The target is an Imm33-like domain-containing protein from Pseudomonadota.

Target sequence: MTDDPVAMRERQEAVCARYGLRAAEPEDMVAVAMSTLGKAPVYGTRVMLSEGRNVSWFFHCGEYSDADDFYQPLHVAHLSTFLPLVLPYLMLPAGARFIIDDTGYEDIWMDLPDNEASA

Starting minibinder sequence: SNLSIEEKRQFFKRIAEAQIAVFKEEIEEAKRRGGKRDKLLIKELKFEVKIFYAMLGIVENFPEPEDYISSFFRMALVVEEELKRR

Predicted structure:
Amino acid sequence: MTDDPVAMRERQEAVCARYGLRAAEPEDMVAVAMSTLGKAPVYGTRVMLSEGRNVSWFFHCGEYSDADDFYQPLHVAHLSTFLPLVLPYLMLPAGARFIIDDTGYEDIWMDLPDNEASA
Amino acid sequence: SNLSIEEKRQFFKRIAEAQIAVFKEEIEEAKRRGGKRDKLLIKELKFEVKIFYAMLGIVENFPEPEDYISSFFRMALVVEEELKRR
Repeated sequence: MTDDPVAMRERQEAVCARYGLRAAEPEDMVAVAMSTLGKAPVYGTRVMLSEGRNVSWFFHCGEYSDADDFYQPLHVAHLSTFLPLVLPYLMLPAGARFIIDDTGYEDIWMDLPDNEASA
Repeated sequence: SNLSIEEKRQFFKRIAEAQIAVFKEEIEEAKRRGGKRDKLLIKELKFEVKIFYAMLGIVENFPEPEDYISSFFRMALVVEEELKRR
């Protein structure tokens, strides 16, 4: 993982540009299913924010669970420690979803509510 | 408004817990109905519960910066009005 924030920002913008998407800053907090760390693949979902909400990113690894407390909050600054694989994707806009792993597999798409993507 | 940061935090917690309880009631009602659209609704409601649990975690463990708490307080005001209409 790079410690150079300029290089990571450039990489994040390049991911967005590759898919023709307008980059959107992440919030300060994300949600991570911490009990799933270390498993594969890694899933990301960036939901649309309604008024007052300020957590849009939800990450988990491997299998999804119905547990109410499946996700735990994590400050985005700590992602480099706990789930660095998602860092290049943080600028993807609301509605984005991805599946990635550590072999280079990458599947990114927009989850369009009723046919409209949001940026 | 004129509430302290701690009062705003406690207000959000009360309202979020009430909203979660409503989501869980709606999940059970949808299960009893058992229709095809109800299956999708259950999935959506379960995700909303997870979202609210994550936000509760933020309020409990990350009381700073103040703008996060103020944002949650504003959301709680909206949610409270929605709950009153039930």

All structures and binding outcomes described here were computed, and none was measured in an experiment.

## Step 1: A54W/Y68L

With A54W/Y68L, predicted affinity fell sharply from that of the starting design, and no reliable bound pose emerged. Binder Tyr68, on helix 3, had hydrogen-bonded to the backbone of target Asp28 and Met29, which a leucine side chain cannot do. Binder Ala54, on helix 2, had grazed target Ala31 and Pro73, where tryptophan may not fit. Either mutation could have been responsible.

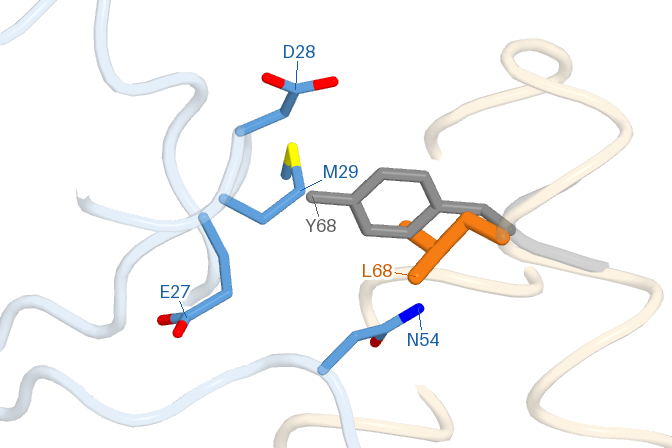
Y68L laid onto the earlier pose, with the old side chain gray, the new one orange, and target Asp28, Met29 and Asn54 blue. Here and below, any dashes link polar atoms that lie close in one sampled model; the text follows the consensus of the predictions, so the two can differ.

## Step 2: K46N/S71Y

K46N/S71Y was strongly disfavored by the calculation. Binder Lys46 had formed a salt bridge with target Asp66, and binder Ser71 a hydrogen bond to the backbone of target Gly52. Lost charge or a ring crowding the target loop might explain why the variant could not be placed confidently.

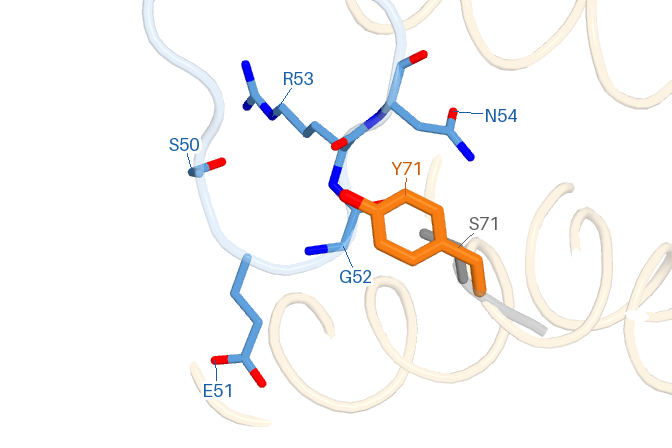
S71Y overlaid on the earlier pose, near target Glu51, Gly52 and Arg53.

## Step 3: A54F/F72H

A54F/F72H underperformed badly in silico, giving no dependable pose. Binder position 54 again received a large ring, suggesting crowding, although histidine also replaced binder Phe72, which had lightly brushed target Gly52 and Asn54.

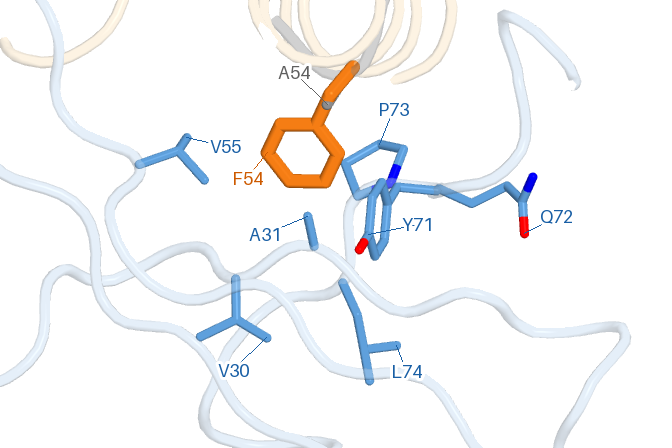
A54F laid onto the earlier pose, among target Ala31, Val55, Tyr71 and Pro73.

## Step 4: K46H/V49I

K46H/V49I left predicted affinity essentially unchanged, so the starting design stayed. Binder His46 lost the salt bridge to target Asp66. Binder Ile49 rested against target Asp68 as valine had, while neighboring Lys50 stopped doing so. The bridge seemed dispensable, unless isoleucine compensated for it.

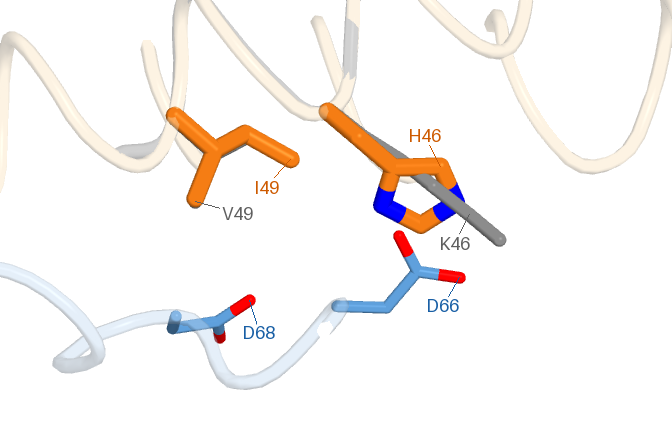
K46H/V49I beside target Asp66 and Asp68.

## Step 5: K46H/Y53S

Predicted affinity decreased steeply with K46H/Y53S, and the pose became uncertain. Binder Tyr53, on helix 2, had lain against target Asp68 and Asp69. Since His46 had just been tolerated in another pairing, losing that broad ring was the likelier cause.

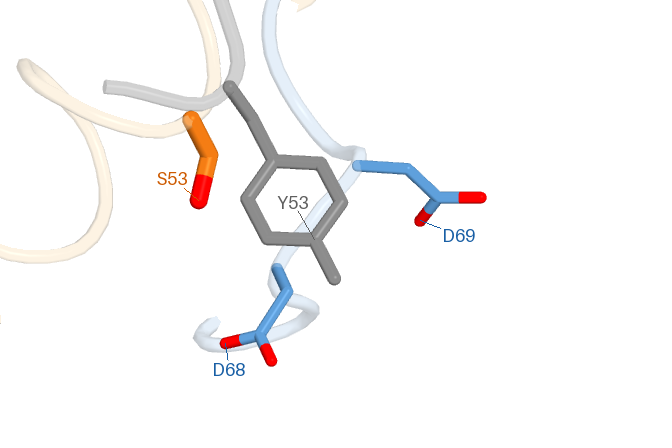
Y53S next to target Asp68 and Asp69.

## Step 6: K46Q/Y53R

K46Q/Y53R was predicted to impair binding severely. Arginine might seem suited to target Asp68 and Asp69, yet no credible complex resulted. Its charge apparently could not make up for removing both the binder's tyrosine ring and its salt bridge to target Asp66.

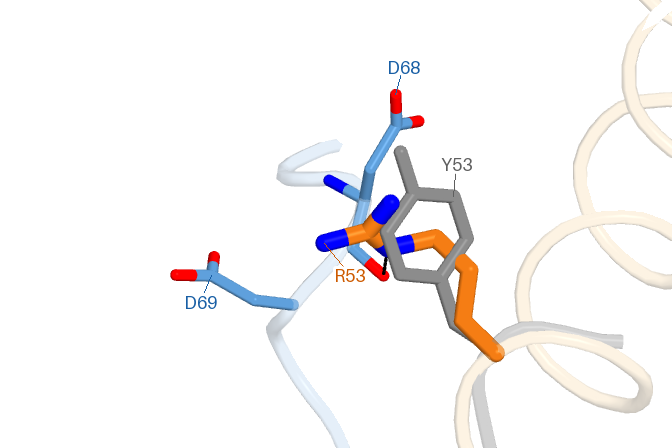
Y53R alongside target Asp68 and Asp69.

## Step 7: F72Y

F72Y made predicted affinity rise sharply and was carried forward in the best design so far. Binder Phe72, on helix 3, had only skimmed target Gly52 and Asn54, whereas Tyr72 packed against Asn54 and hydrogen-bonded to it. The added hydroxyl probably gave this polar loop a partner that a bare ring could not supply.

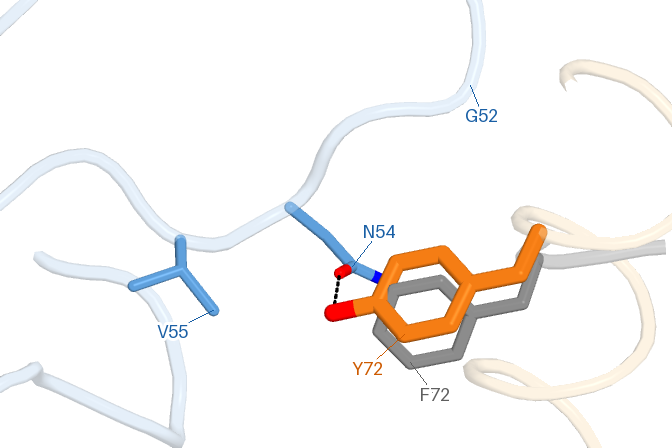
F72Y with target Gly52, Asn54 and Val55.

## Step 8: A54K

The calculation heavily disfavored A54K, and the binding mode was left unresolved. Binder Ala54 had made only glancing contact with target Pro73. Lysine was probably too long for this largely nonpolar spot, or its charge too costly to bury.

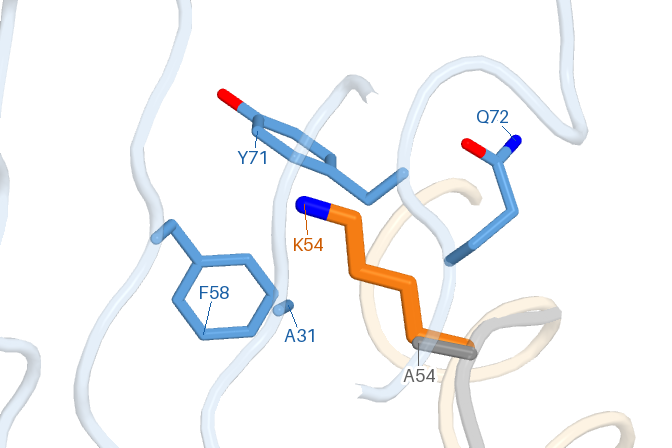
A54K superimposed on the earlier pose, near target Ala31, Phe58 and Tyr71.

## Step 9: E48Y

Predicted affinity fell a long way with E48Y. Binder Glu48, on helix 2, had formed a salt bridge with target Arg53, while tyrosine found no lasting partner. The pose shifted: binder Asp67 met Arg53, but binder Tyr53, Phe62 and Tyr68 lost contacts with target Asp69, Pro73 and the Met29 backbone, respectively. The bridge may therefore have helped align the wider interface.

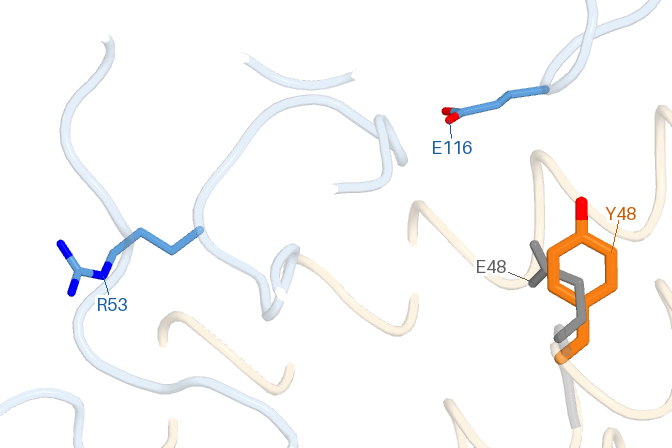
E48Y with target Arg53 and Glu116.

## Step 10: K24R/F52S

K24R/F52S greatly underperformed the best design so far in silico and yielded no trustworthy pose. Binder Lys24, on helix 1, had paired with target Asp68, and binder Phe52 had scarcely reached target Arg53. Since arginine kept the charge, these contacts did not explain so large a loss.

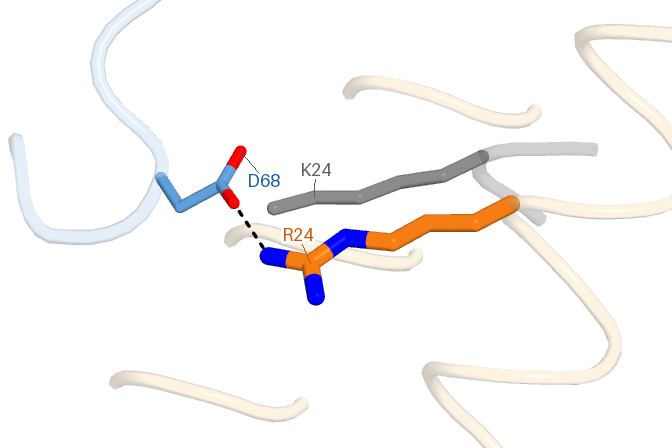
K24R beside target Asp68.

## Step 11: V49N/Y72L

For V49N/Y72L, predicted affinity decreased drastically, with no convincing bound arrangement. Leucine could not reproduce binder Tyr72's hydrogen bond to target Asn54, and asparagine put a polar, less helix-friendly residue where binder Val49 had met target Asp68. Both may have contributed.

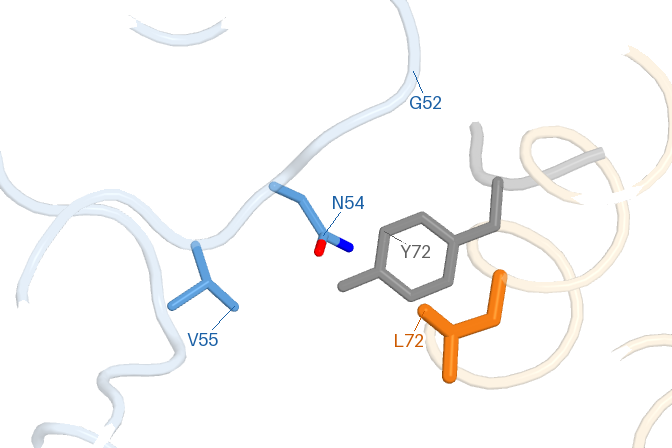
Y72L near target Gly52, Asn54 and Val55.

## Step 12: V49I/P65R

V49I/P65R was predicted to improve binding, and both mutations joined F72Y in the best design so far. Pro65, in a binder loop, had made no steady target contact, but Arg65 formed a salt bridge with target Asp28, against which binder Tyr68 stopped packing. Binder Ile49 maintained the contact with target Asp68. The new bridge was a plausible source of the gain, though it was not tested alone.

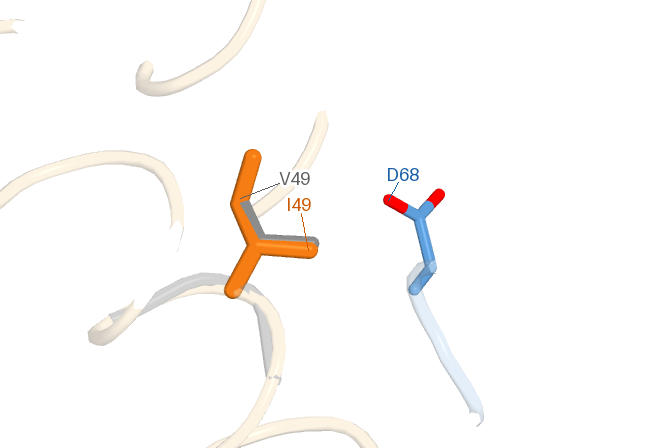
V49I next to target Asp68.

## Step 13: Y68R/M75E

Y68R/M75E was disfavored by the calculation by a wide margin. On binder helix 3, Arg68 retained tyrosine's packing against target Met29 and Asn54, adding hydrogen bonds to Asn54 and a salt bridge to target Asp28. Binder Glu75 kept methionine's contact with target Gly52 and paired with target Arg53. The contacts did not account for the result; perhaps stripping water from the new charges cost more than pairing returned.

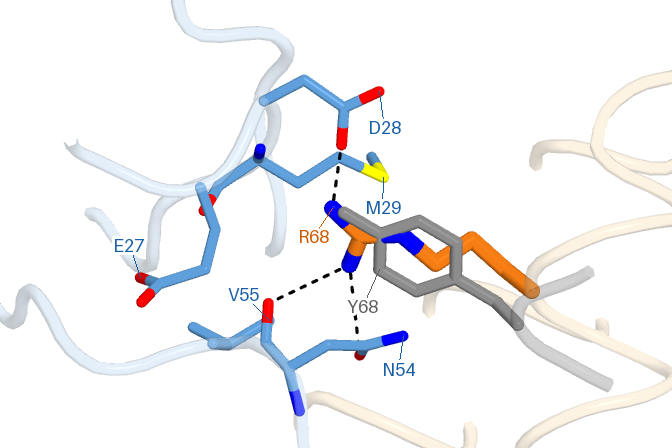
Y68R among target Asp28, Met29 and Asn54.

## Step 14: K46H/Y53E

K46H/Y53E was predicted to impair binding greatly, leaving no reliable pose. Besides removing the binder's Lys46 charge and Tyr53 ring, it introduced a carboxylate that target Asp68 and Asp69 would be expected to repel.

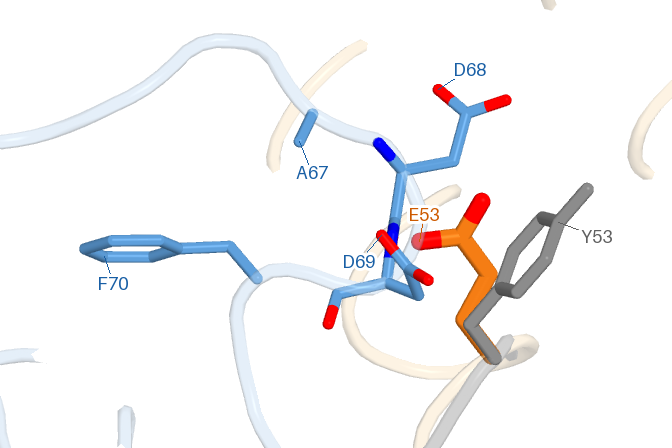
Y53E laid onto the earlier pose, beside target Asp68 and Asp69.

## Step 15: F52Q/A54V

Predicted affinity increased with F52Q/A54V, and both mutations were kept. Where binder Ala54 had just reached target Pro73, Val54 nestled against target Ala31, Val55, Tyr71 and Pro73. Binder Gln52, like phenylalanine, only grazed target Arg53. Nearby, binder Ile51 gained contact with Arg53, and binder Phe47 lost target Tyr71. Valine probably filled a small hydrophobic hollow, although its effect was not separated from glutamine's.

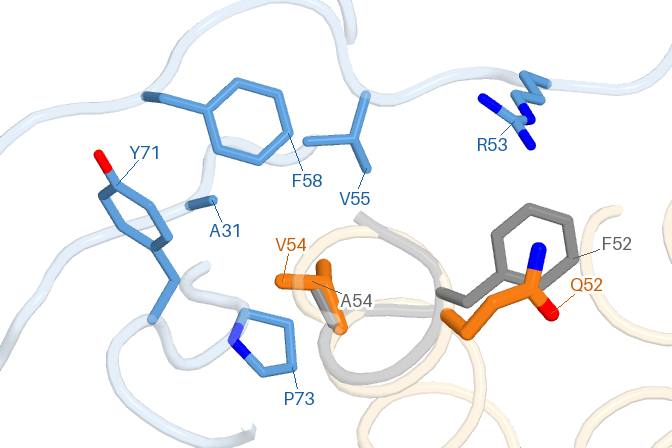
F52Q/A54V with target Ala31, Arg53, Val55, Tyr71 and Pro73.

## Step 16: Y53S/F62L

Y53S/F62L underperformed in silico. Binder Ser53 traded tyrosine's packing on target Asp68 and Asp69 for a hydrogen bond to the Asp68 backbone. In the binder loop, Phe62 had covered target Met29, Pro73 and His75, whereas leucine hardly reached Met29. Losing the rings seemingly outweighed the new bond and binder Phe47's regained contact with target Tyr71.

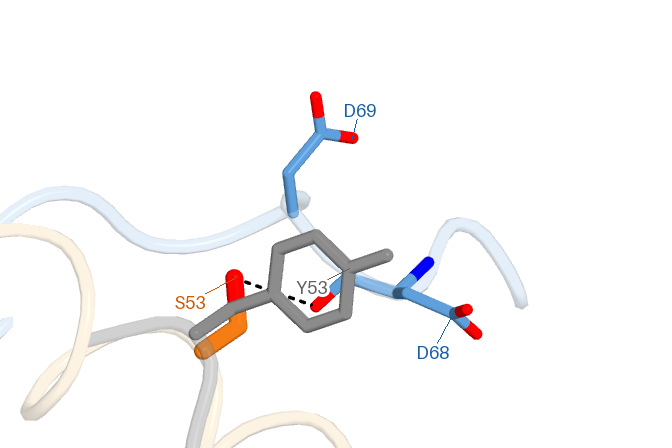
Y53S beside target Asp68 and Asp69.

## Step 17: V54W

With V54W, predicted affinity fell steeply, and the binder could no longer be confidently positioned. Binder Val54 had already touched target Ala31, Val55, Tyr71 and Pro73, so tryptophan probably overfilled the site, consistent with the earlier variants carrying rings here.

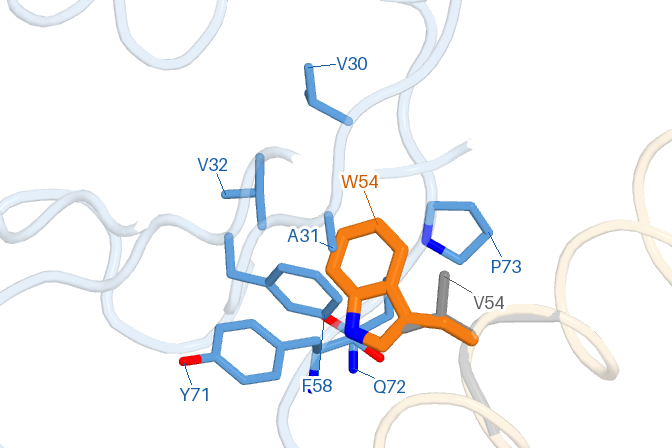
V54W overlaid on the earlier pose, among target Ala31, Phe58, Tyr71 and Pro73.

## The best design and what the target wants

The best design overall came from step 15. It carried V49I/F52Q/A54V/P65R/F72Y, far outperformed the start in silico, and had a confidently predicted interface.

Final sequence: SNLSIEEKRQFFKRIAEAQIAVFKEEIEEAKRRGGKRDKLLIKELKFEIKIQYVMLGIVENFPEREDYISSYFRMALVVEEELKRR

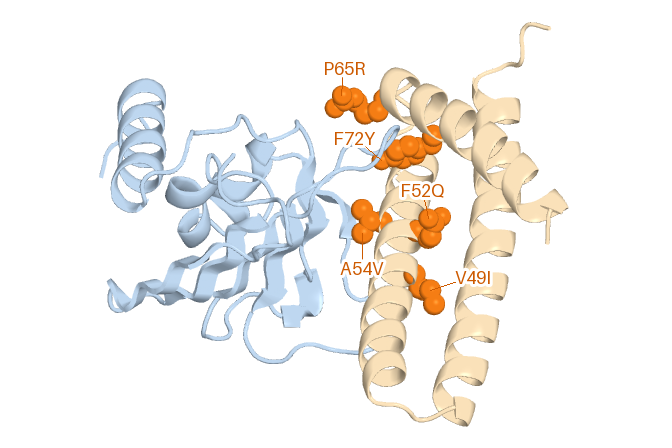
The final complex, with the target pale blue, the binder pale orange, and side chains differing from the start as orange spheres.

The predictions favored a hydrophobic binder face over the target's strands: Phe47 and Ile51 against target Phe58, and Ile58 and Phe62 against target Met29 and Pro73. Within that face, binder position 54 did best with a compact nonpolar side chain, valine.

Around it, the favored design matched the target's loops. The acidic stretch from target Asp66 to Asp69 met binder Lys24, Lys46 and Lys50, with packing from Ile49 and the Tyr53 ring. Binder Glu48 paired with target Arg53, and binder Arg65 with target Asp28. On helix 3, Tyr68 and Met75 supplied uncharged packing, small Ser71 bonded to the target backbone, and Tyr72 hydrogen-bonded to target Asn54. Single mutations gave the clearest evidence at binder positions 48, 54 and 72; the other preferences rested on paired mutations or modelled contacts alone.

The calculations argued against large or charged residues at binder position 54 and against giving up the Glu48 salt bridge. Less directly, they disfavored enlarging Ser71 or removing the rings at 53, 62, 68 and 72, even when the replacement offered new hydrogen bonds or salt bridges.